Mutations in a helical minibinder directed at a DUF503 protein

The target was a DUF503 domain-containing protein from Actinomycetota. Its site comprised one face of a β-sheet and the adjoining loops, including the first residue of the chain. The starting binder was a 72-residue minibinder that met this surface with two helices. All structures and binding outcomes described here came from computational prediction, not measurement.

Target sequence: MEAAAMRFELSIPATRSLKEKRSVLRPVVEGLRKTASYSVAEVDHHDLWRRAGLGVALVATNRRELERLMQRAEHYLDRRSEVDVTEVLISYLDHPEPGLR

Starting binder sequence: MSEEELDREDERRLVEAELAIGAFRRFYGRLLARGDPEDEERLEEIAAWIAHLERQAAEIEERLRRRRARRS

Predicted structure:
Amino acid sequence: MEAAAMRFELSIPATRSLKEKRSVLRPVVEGLRKTASYSVAEVDHHDLWRRAGLGVALVATNRRELERLMQRAEHYLDRRSEVDVTEVLISYLDHPEPGLR
Amino acid sequence: MSEEELDREDERRLVEAELAIGAFRRFYGRLLARGDPEDEERLEEIAAWIAHLERQAAEIEERLRRRRARRS
Repeated sequence: MEAAAMRFELSIPATRSLKEKRSVLRPVVEGLRKTASYSVAEVDHHDLWRRAGLGVALVATNRRELERLMQRAEHYLDRRSEVDVTEVLISYLDHPEPGLR
Repeated sequence: MSEEELDREDERRLVEAELAIGAFRRFYGRLLARGDPEDEERLEEIAAWIAHLERQAAEIEERLRRRRARRS
């Protein structure tokens, strides 16, 4: 088993309030969740109208599948016109200690 | 790194762990619904991952609590 957390820095240039930001992000997040079994939440910039930090966690049976799912999440967000991805940070999660299985 | 930066970094890592626990719980539920005996070892592996992440989250929460207590 392999696991990763991705952090997407998003720019949302058209928003004029936190309410408008949330109405833009909600369909993006729900659509991403439907693409695959991602765990998704806003993780930074909650009080900023035109920025969001989006956290995406995923698990896979092996590293190749994990990387395929990460690329799929990137492609999904790159296709959305309502947000601009300005940075992607990837953390591979540490495996449990040997013998804990 | 300032104590405020350390707190923000710990809070980010806590959310990452919680998101990952959610992802593992979803995968566990899917395998359980399949009911395939061949999945027993994988179910055990997922449980070990969840336990590992829960320990990491608890360590982060305690570190945040202690750091904030020193400032008050």

Each mutant was made from, and compared with, the best design at that point, termed the parent. All mutations were in the binder, and residues of the other chain are identified as the target's.

The first mutant, E45R, replaced a helix 2 glutamate that lay against target Met1 and hydrogen-bonded to its backbone. It was predicted to perform far worse than the parent. No reliable bound arrangement emerged. Arginine cannot accept a hydrogen bond as a carboxylate does, and its positive charge may have been unwelcome near the target's amino terminus.

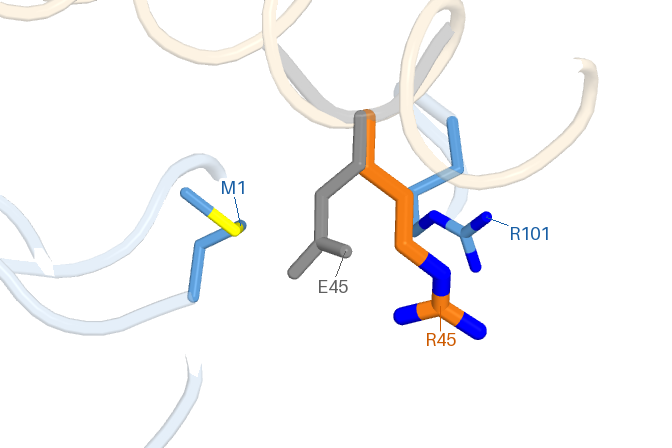
E45R, laid onto the parent's pose near target Met1 and Arg101, with the old side chain in gray, the new one in orange and target residues in blue. Dashes in these pictures mark polar contacts in a single prediction; only those that persist from model to model count as bonds in the text.

F27P+H52L+L53V altered both helices. Phe27 had rested on target Met1, Val59 and Thr61, His52 had bonded to the backbone of target Asp94 and touched Pro96, and Leu53 had grazed target Leu93. On this prediction, the combination would make binding much weaker. The mutant could not be placed with confidence. Proline may have distorted helix 1, and leucine cannot make the histidine's hydrogen bond, but these effects were not separated.

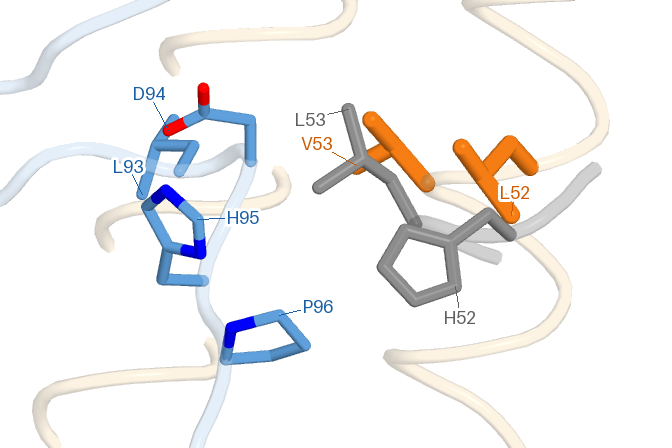
H52L and L53V beside target Leu93, Asp94, His95 and Pro96.

E41K reversed the charge of a helix 2 residue with no persistent target contact. Mutant and parent were expected to bind about equally, and the parent was kept. Lysine likewise found no partner, suggesting that charge mattered little here.

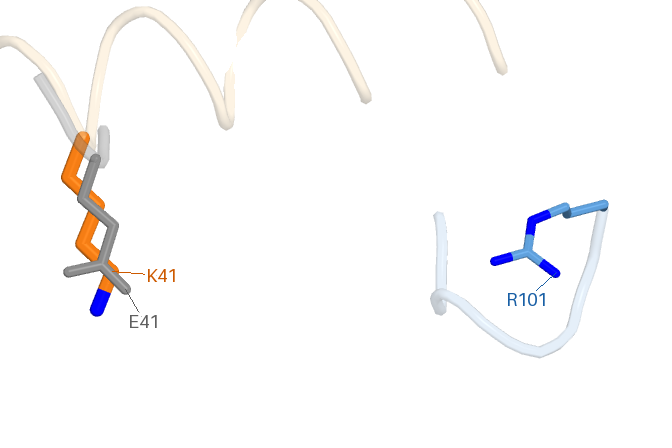
E41K with target Arg101.

G22D added a side chain to helix 1 where glycine had only brushed target Ser39. Predicted affinity improved, and this mutant became the parent. Asp22 lay against that serine and hydrogen-bonded to it, while binder Arg26 lost its own bond there. A short carboxylate probably suited the hydroxyl, and replacing glycine may also have steadied the helix.

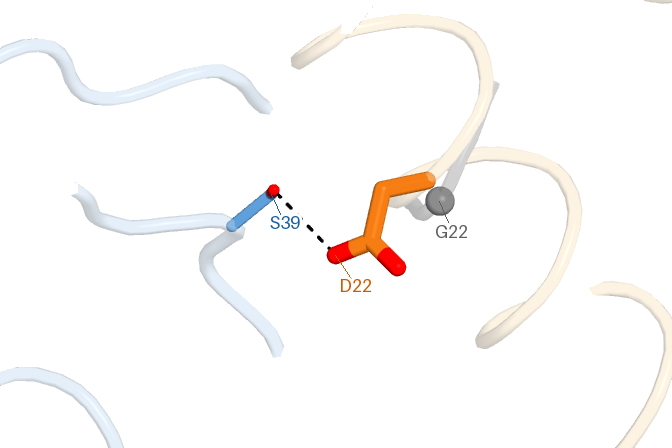
G22D beside target Ser39.

R12W+R26Q+F27T changed helix 1. Arg12 had sat near the like-charged target Arg7, Arg26 had grazed target Tyr38, and Phe27 had covered target Met1 and Val59. The outcome was a predicted gain in binding, and all three mutations were carried forward. Trp12 lay against target Arg7 and Val43, whereas Gln26 and Thr27 made only marginal contacts, and binder Arg42 left target Thr61. Exchanging charge repulsion for an aromatic ring beside arginine was a plausible explanation, although it was not tested alone.

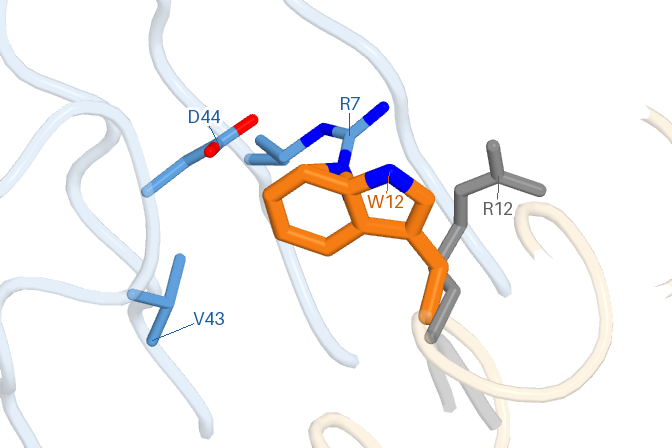
R12W with target Arg7, Val43 and Asp44.

In V15F+E16Q+W49I, Val15 had touched target Val43, and Glu16 had contacted target Ala5 and bonded to Ser91. Trp49, on helix 2, had spanned target Met1, Ala3 and the loop from Leu93 to Pro96. The mutant performed far worse than the parent in the prediction, which gave no dependable complex. Isoleucine was probably too small to replace the indole, though crowding by Phe15 or an effect of Gln16 could not be excluded.

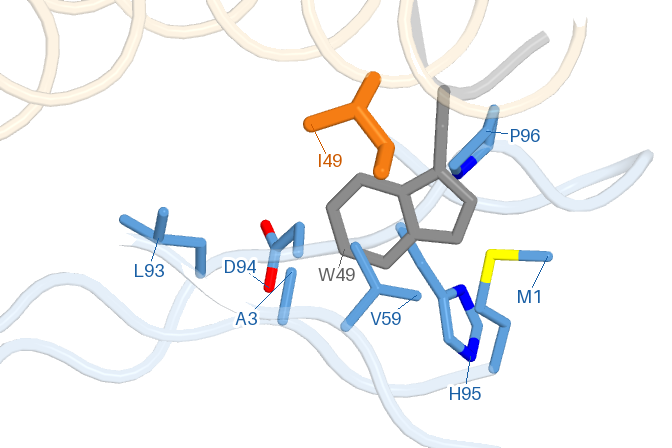
W49I among target Met1, Ala3, Val59 and Leu93 to Pro96.

A20P replaced a helix 1 alanine in light contact with target Ala57 and Leu93. On this prediction, binding would be much weaker. Pro20 nevertheless sat more closely against both residues, and binder Leu19 and Leu53 gained contacts. The contacts therefore did not explain the loss, which may have reflected the strain of proline within a helix.

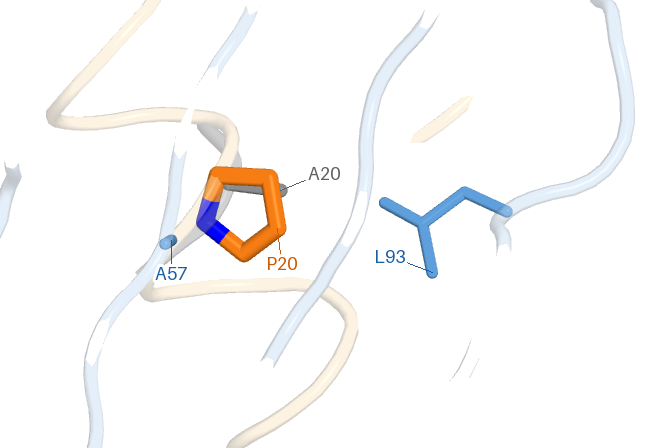
A20P beside target Ala57 and Leu93.

In A23L+R42N+E44Q, Ala23 had rested on target Ala57, Arg42 on target Met1, and Glu44 had skimmed target Arg101. The mutant was expected to bind more weakly than the parent. Leu23 reached target Ala57, Leu58 and Val59, Asn42 stayed on target Met1, and Gln44 had no lasting partner. Binder Asp22 lost its packing with target Ser39, and binder Arg30 its bond to target Ser37. The larger leucine may have displaced these neighbours, but its role was not isolated.

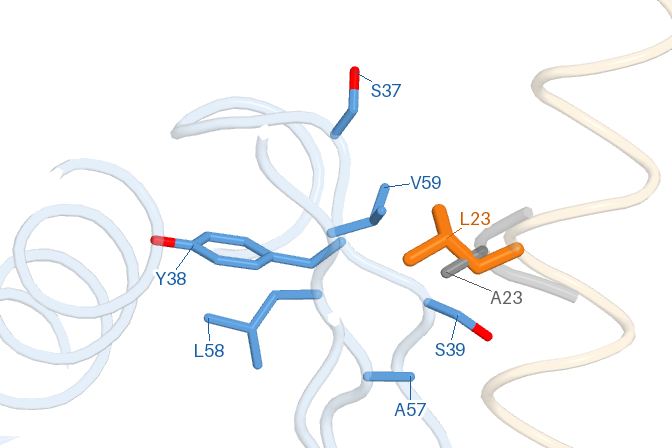
A23L between target Ser37 to Ser39 and Ala57 to Val59.

R42M alone exchanged the helix 2 arginine lying against target Met1. Predicted affinity was essentially unchanged, and the mutation was not adopted at this step. Methionine kept the contact, which presumably depended on the aliphatic chain rather than the charge.

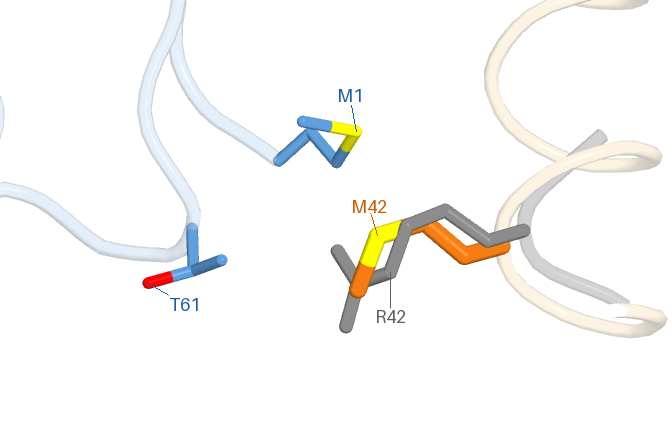
R42M with target Met1 and Thr61.

F24I replaced the helix 1 ring that bridged target Met1, Ala3 and Val59. The result was a large predicted loss of binding. Of these, Ile24 reached only Val59. Despite some new contacts nearby, binder Glu45 lost its hold on target Met1, and binder Trp49 left target Leu93. The ring thus appeared both to fill a hydrophobic patch and to help position its neighbours.

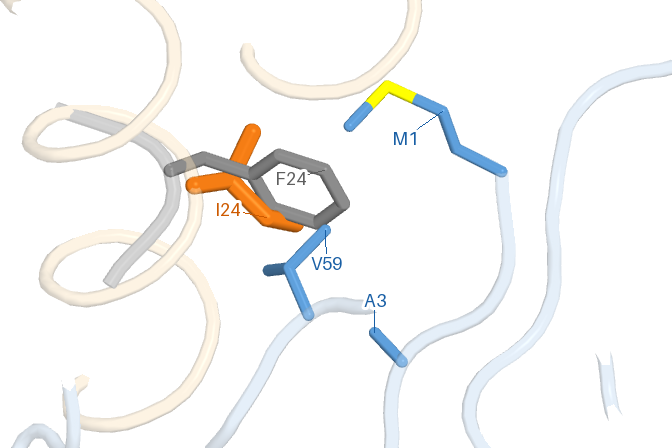
F24I with target Met1, Ala3 and Val59.

W12S+F24L+R42Y changed Trp12, which lay on target Arg7 and Val43, Phe24, on target Met1, Ala3 and Val59, and Arg42, on target Met1. The modelled mutant performed far worse than the parent. Ser12 scarcely reached target Arg7, Leu24 retained only target Val59, and Tyr42 remained on target Met1. The bond to the backbone of target Asp94 passed from binder His52 to Trp49. Removing two aromatic rings was the likely cause, consistent with F24I.

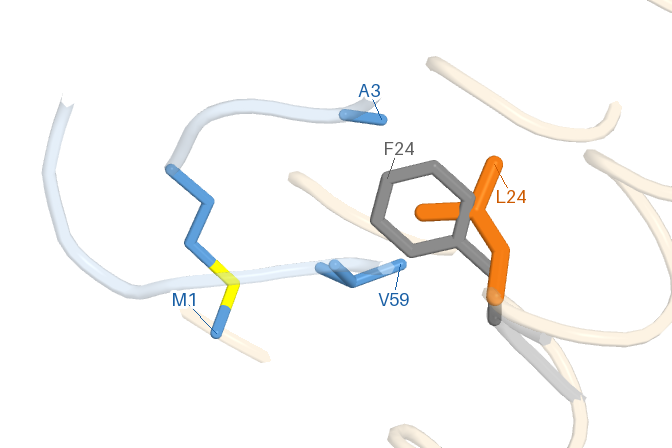
F24L with target Met1, Ala3 and Val59.

In E16Q+T27L+R42M, Glu16 had touched target Ala5 and bonded to Ser91, Thr27 had grazed target Met1 and Val59, and Arg42 had lain on target Met1. Together these mutations were predicted to strengthen binding, and the mutant became the parent. Gln16 kept the glutamate's contacts and added target Leu93, while Leu27 and Met42 behaved like their predecessors. Binder Trp12 shifted from target Val43 to Met6. Since R42M alone had been neutral, the gain may have come from an uncharged amide beside a nonpolar surface or from leucine's greater helix preference.

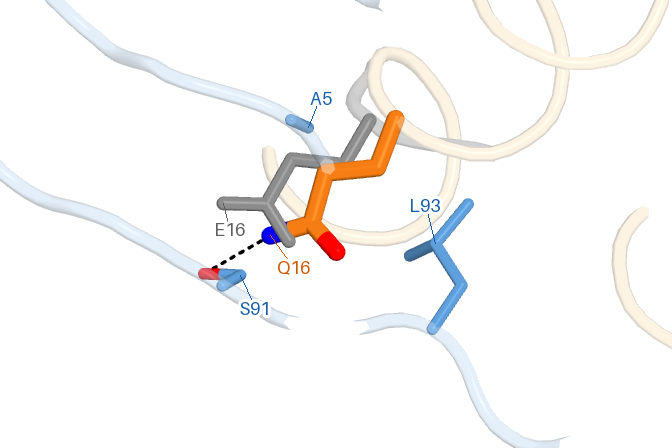
E16Q with target Ala5, Ser91 and Leu93.

W12Q replaced the helix 1 tryptophan resting on target Met6 and Arg7. The mutant was expected to bind far more weakly than the parent. Gln12 made no sustained contact. This single change supported the inference that a broad ring was needed here, and that merely avoiding positive charge was insufficient.

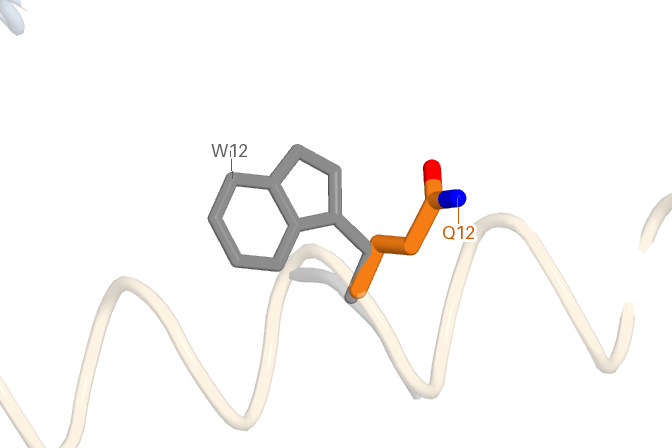
W12Q, with the old binder laid onto the new pose and no target residue near enough to draw.

In A23E+E45D+Q56D, Ala23 had lightly touched target Ser39, Ala57 and Val59, Glu45 had bonded to the backbone of target Met1, and Gln56 had grazed target Asp94. Predicted affinity diminished. Glu23 hydrogen-bonded to target Ser37 and Ser39, Asp45 preserved the bond to target Met1, and Asp56 was out of contact. The new bonds may not have repaid the cost of partly burying a charge, or the aspartates may have weakened helix 2.

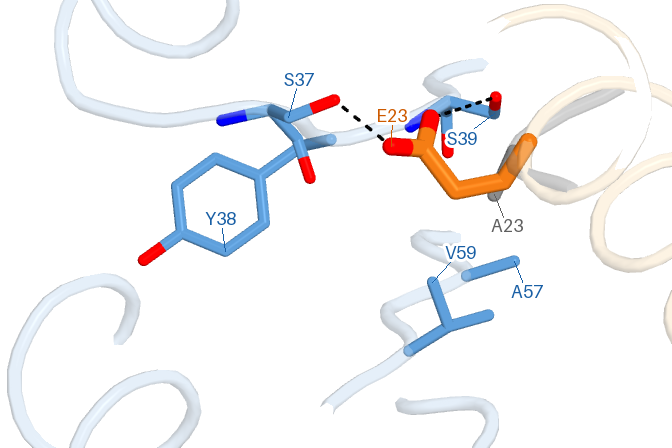
A23E with target Ser37, Tyr38, Ser39, Ala57 and Val59.

E45W placed an aromatic ring where glutamate had engaged the side chain and backbone of target Met1. The outcome was a large predicted loss of binding. Trp45 lay against target Arg101 instead. As with arginine at this position, removal of the hydrogen bond acceptor was the likely reason.

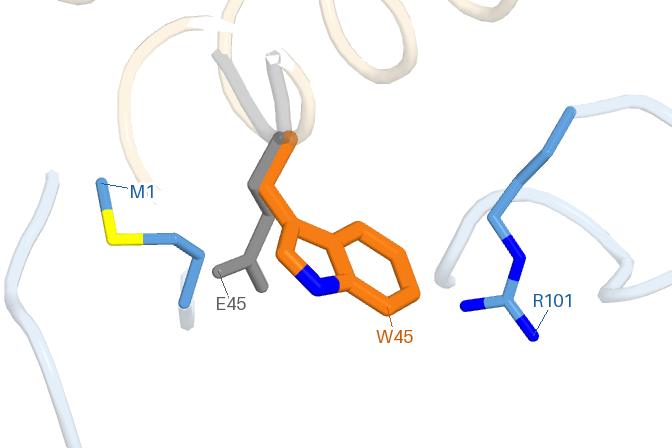
E45W with target Met1 and Arg101.

D22E lengthened the acidic side chain that bonded to target Ser39. It was predicted to perform on par with the parent, which was retained. Glu22 kept both the bond and the packing, suggesting that either carboxylate could reach the serine.

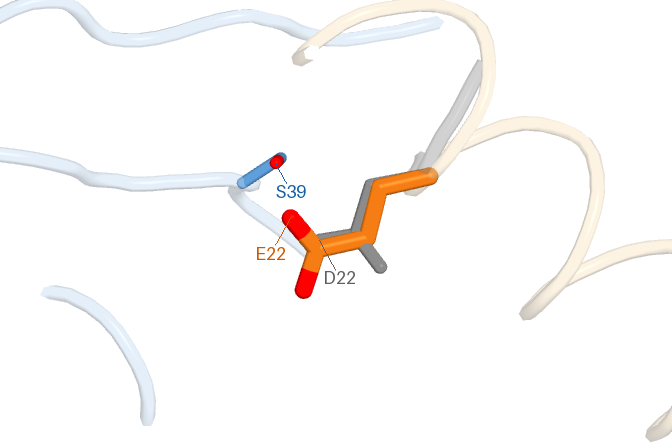
D22E beside target Ser39.

In F24G+R30Q+L53V, Phe24 had covered target Met1, Ala3 and Val59, Arg30 had bonded to target Ser37, and Leu53 had brushed target Leu93. On this prediction, binding would be weaker. Gln30 kept the bond, but Gly24 only skimmed target Val59, Val53 lost contact, and binder Trp49 and His52 disengaged from target Asp94. Loss of the ring probably contributed, although the contacts did not explain why the penalty was milder than for F24I.

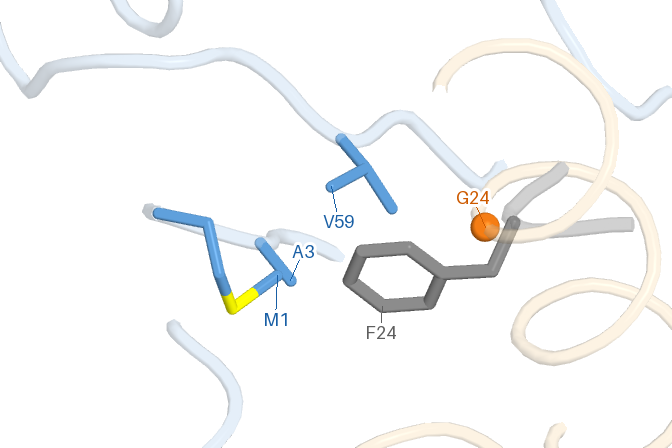
F24G with target Met1, Ala3 and Val59.

A23Q enlarged the alanine that lightly touched target Ser39, Ala57 and Val59. Mutant and parent were expected to bind about the same, so the parent was kept. Gln23 contacted all of these and target Tyr38, bonding to Ser39 and the Ser37 backbone. However, binder Leu19 and Arg30 lost their bonds to the same serines, so the gains may simply have been offset.

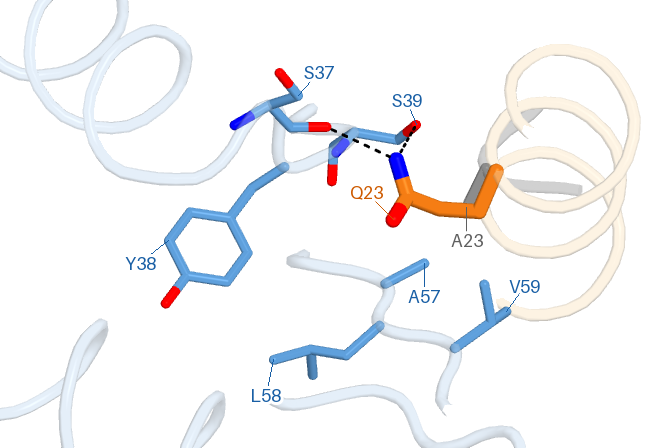
A23Q between target Ser37 to Ser39 and Ala57 to Val59.

The best design overall carried R12W+E16Q+G22D+R26Q+F27L+R42M. It had a confidently modelled interface and was predicted to bind far better than the starting binder.

Final binder sequence: MSEEELDREDEWRLVQAELAIDAFRQLYGRLLARGDPEDEEMLEEIAAWIAHLERQAAEIEERLRRRRARRS

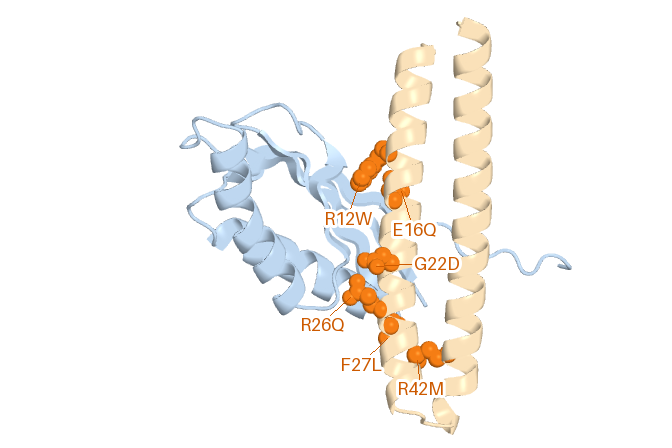
The final complex, with the target in pale blue, the binder in pale orange and side chains that differ from the start as orange spheres.

The predictions favored aromatic rings at binder position 12, against target Arg7, and position 24, over target Met1, Ala3 and Val59. Trp49 appeared similarly important along the target loop from Leu93 to Pro96, although it was never changed alone. Carboxylates were favored at position 45, for the backbone of target Met1, and at position 22, where either length served target Ser39. Binder Val15 and Leu19 supplied nonpolar contact with the sheet, while Gln16, Arg30 and His52 supplied hydrogen bonds. Positions 41 and 42 were tolerant, and enlarging Ala23 brought no predicted benefit. The predictions argued against helical prolines, smaller replacements for the aromatic rings, and arginine or tryptophan at position 45. They also gave little reward to new contacts that displaced existing hydrogen bonds to the target's serines.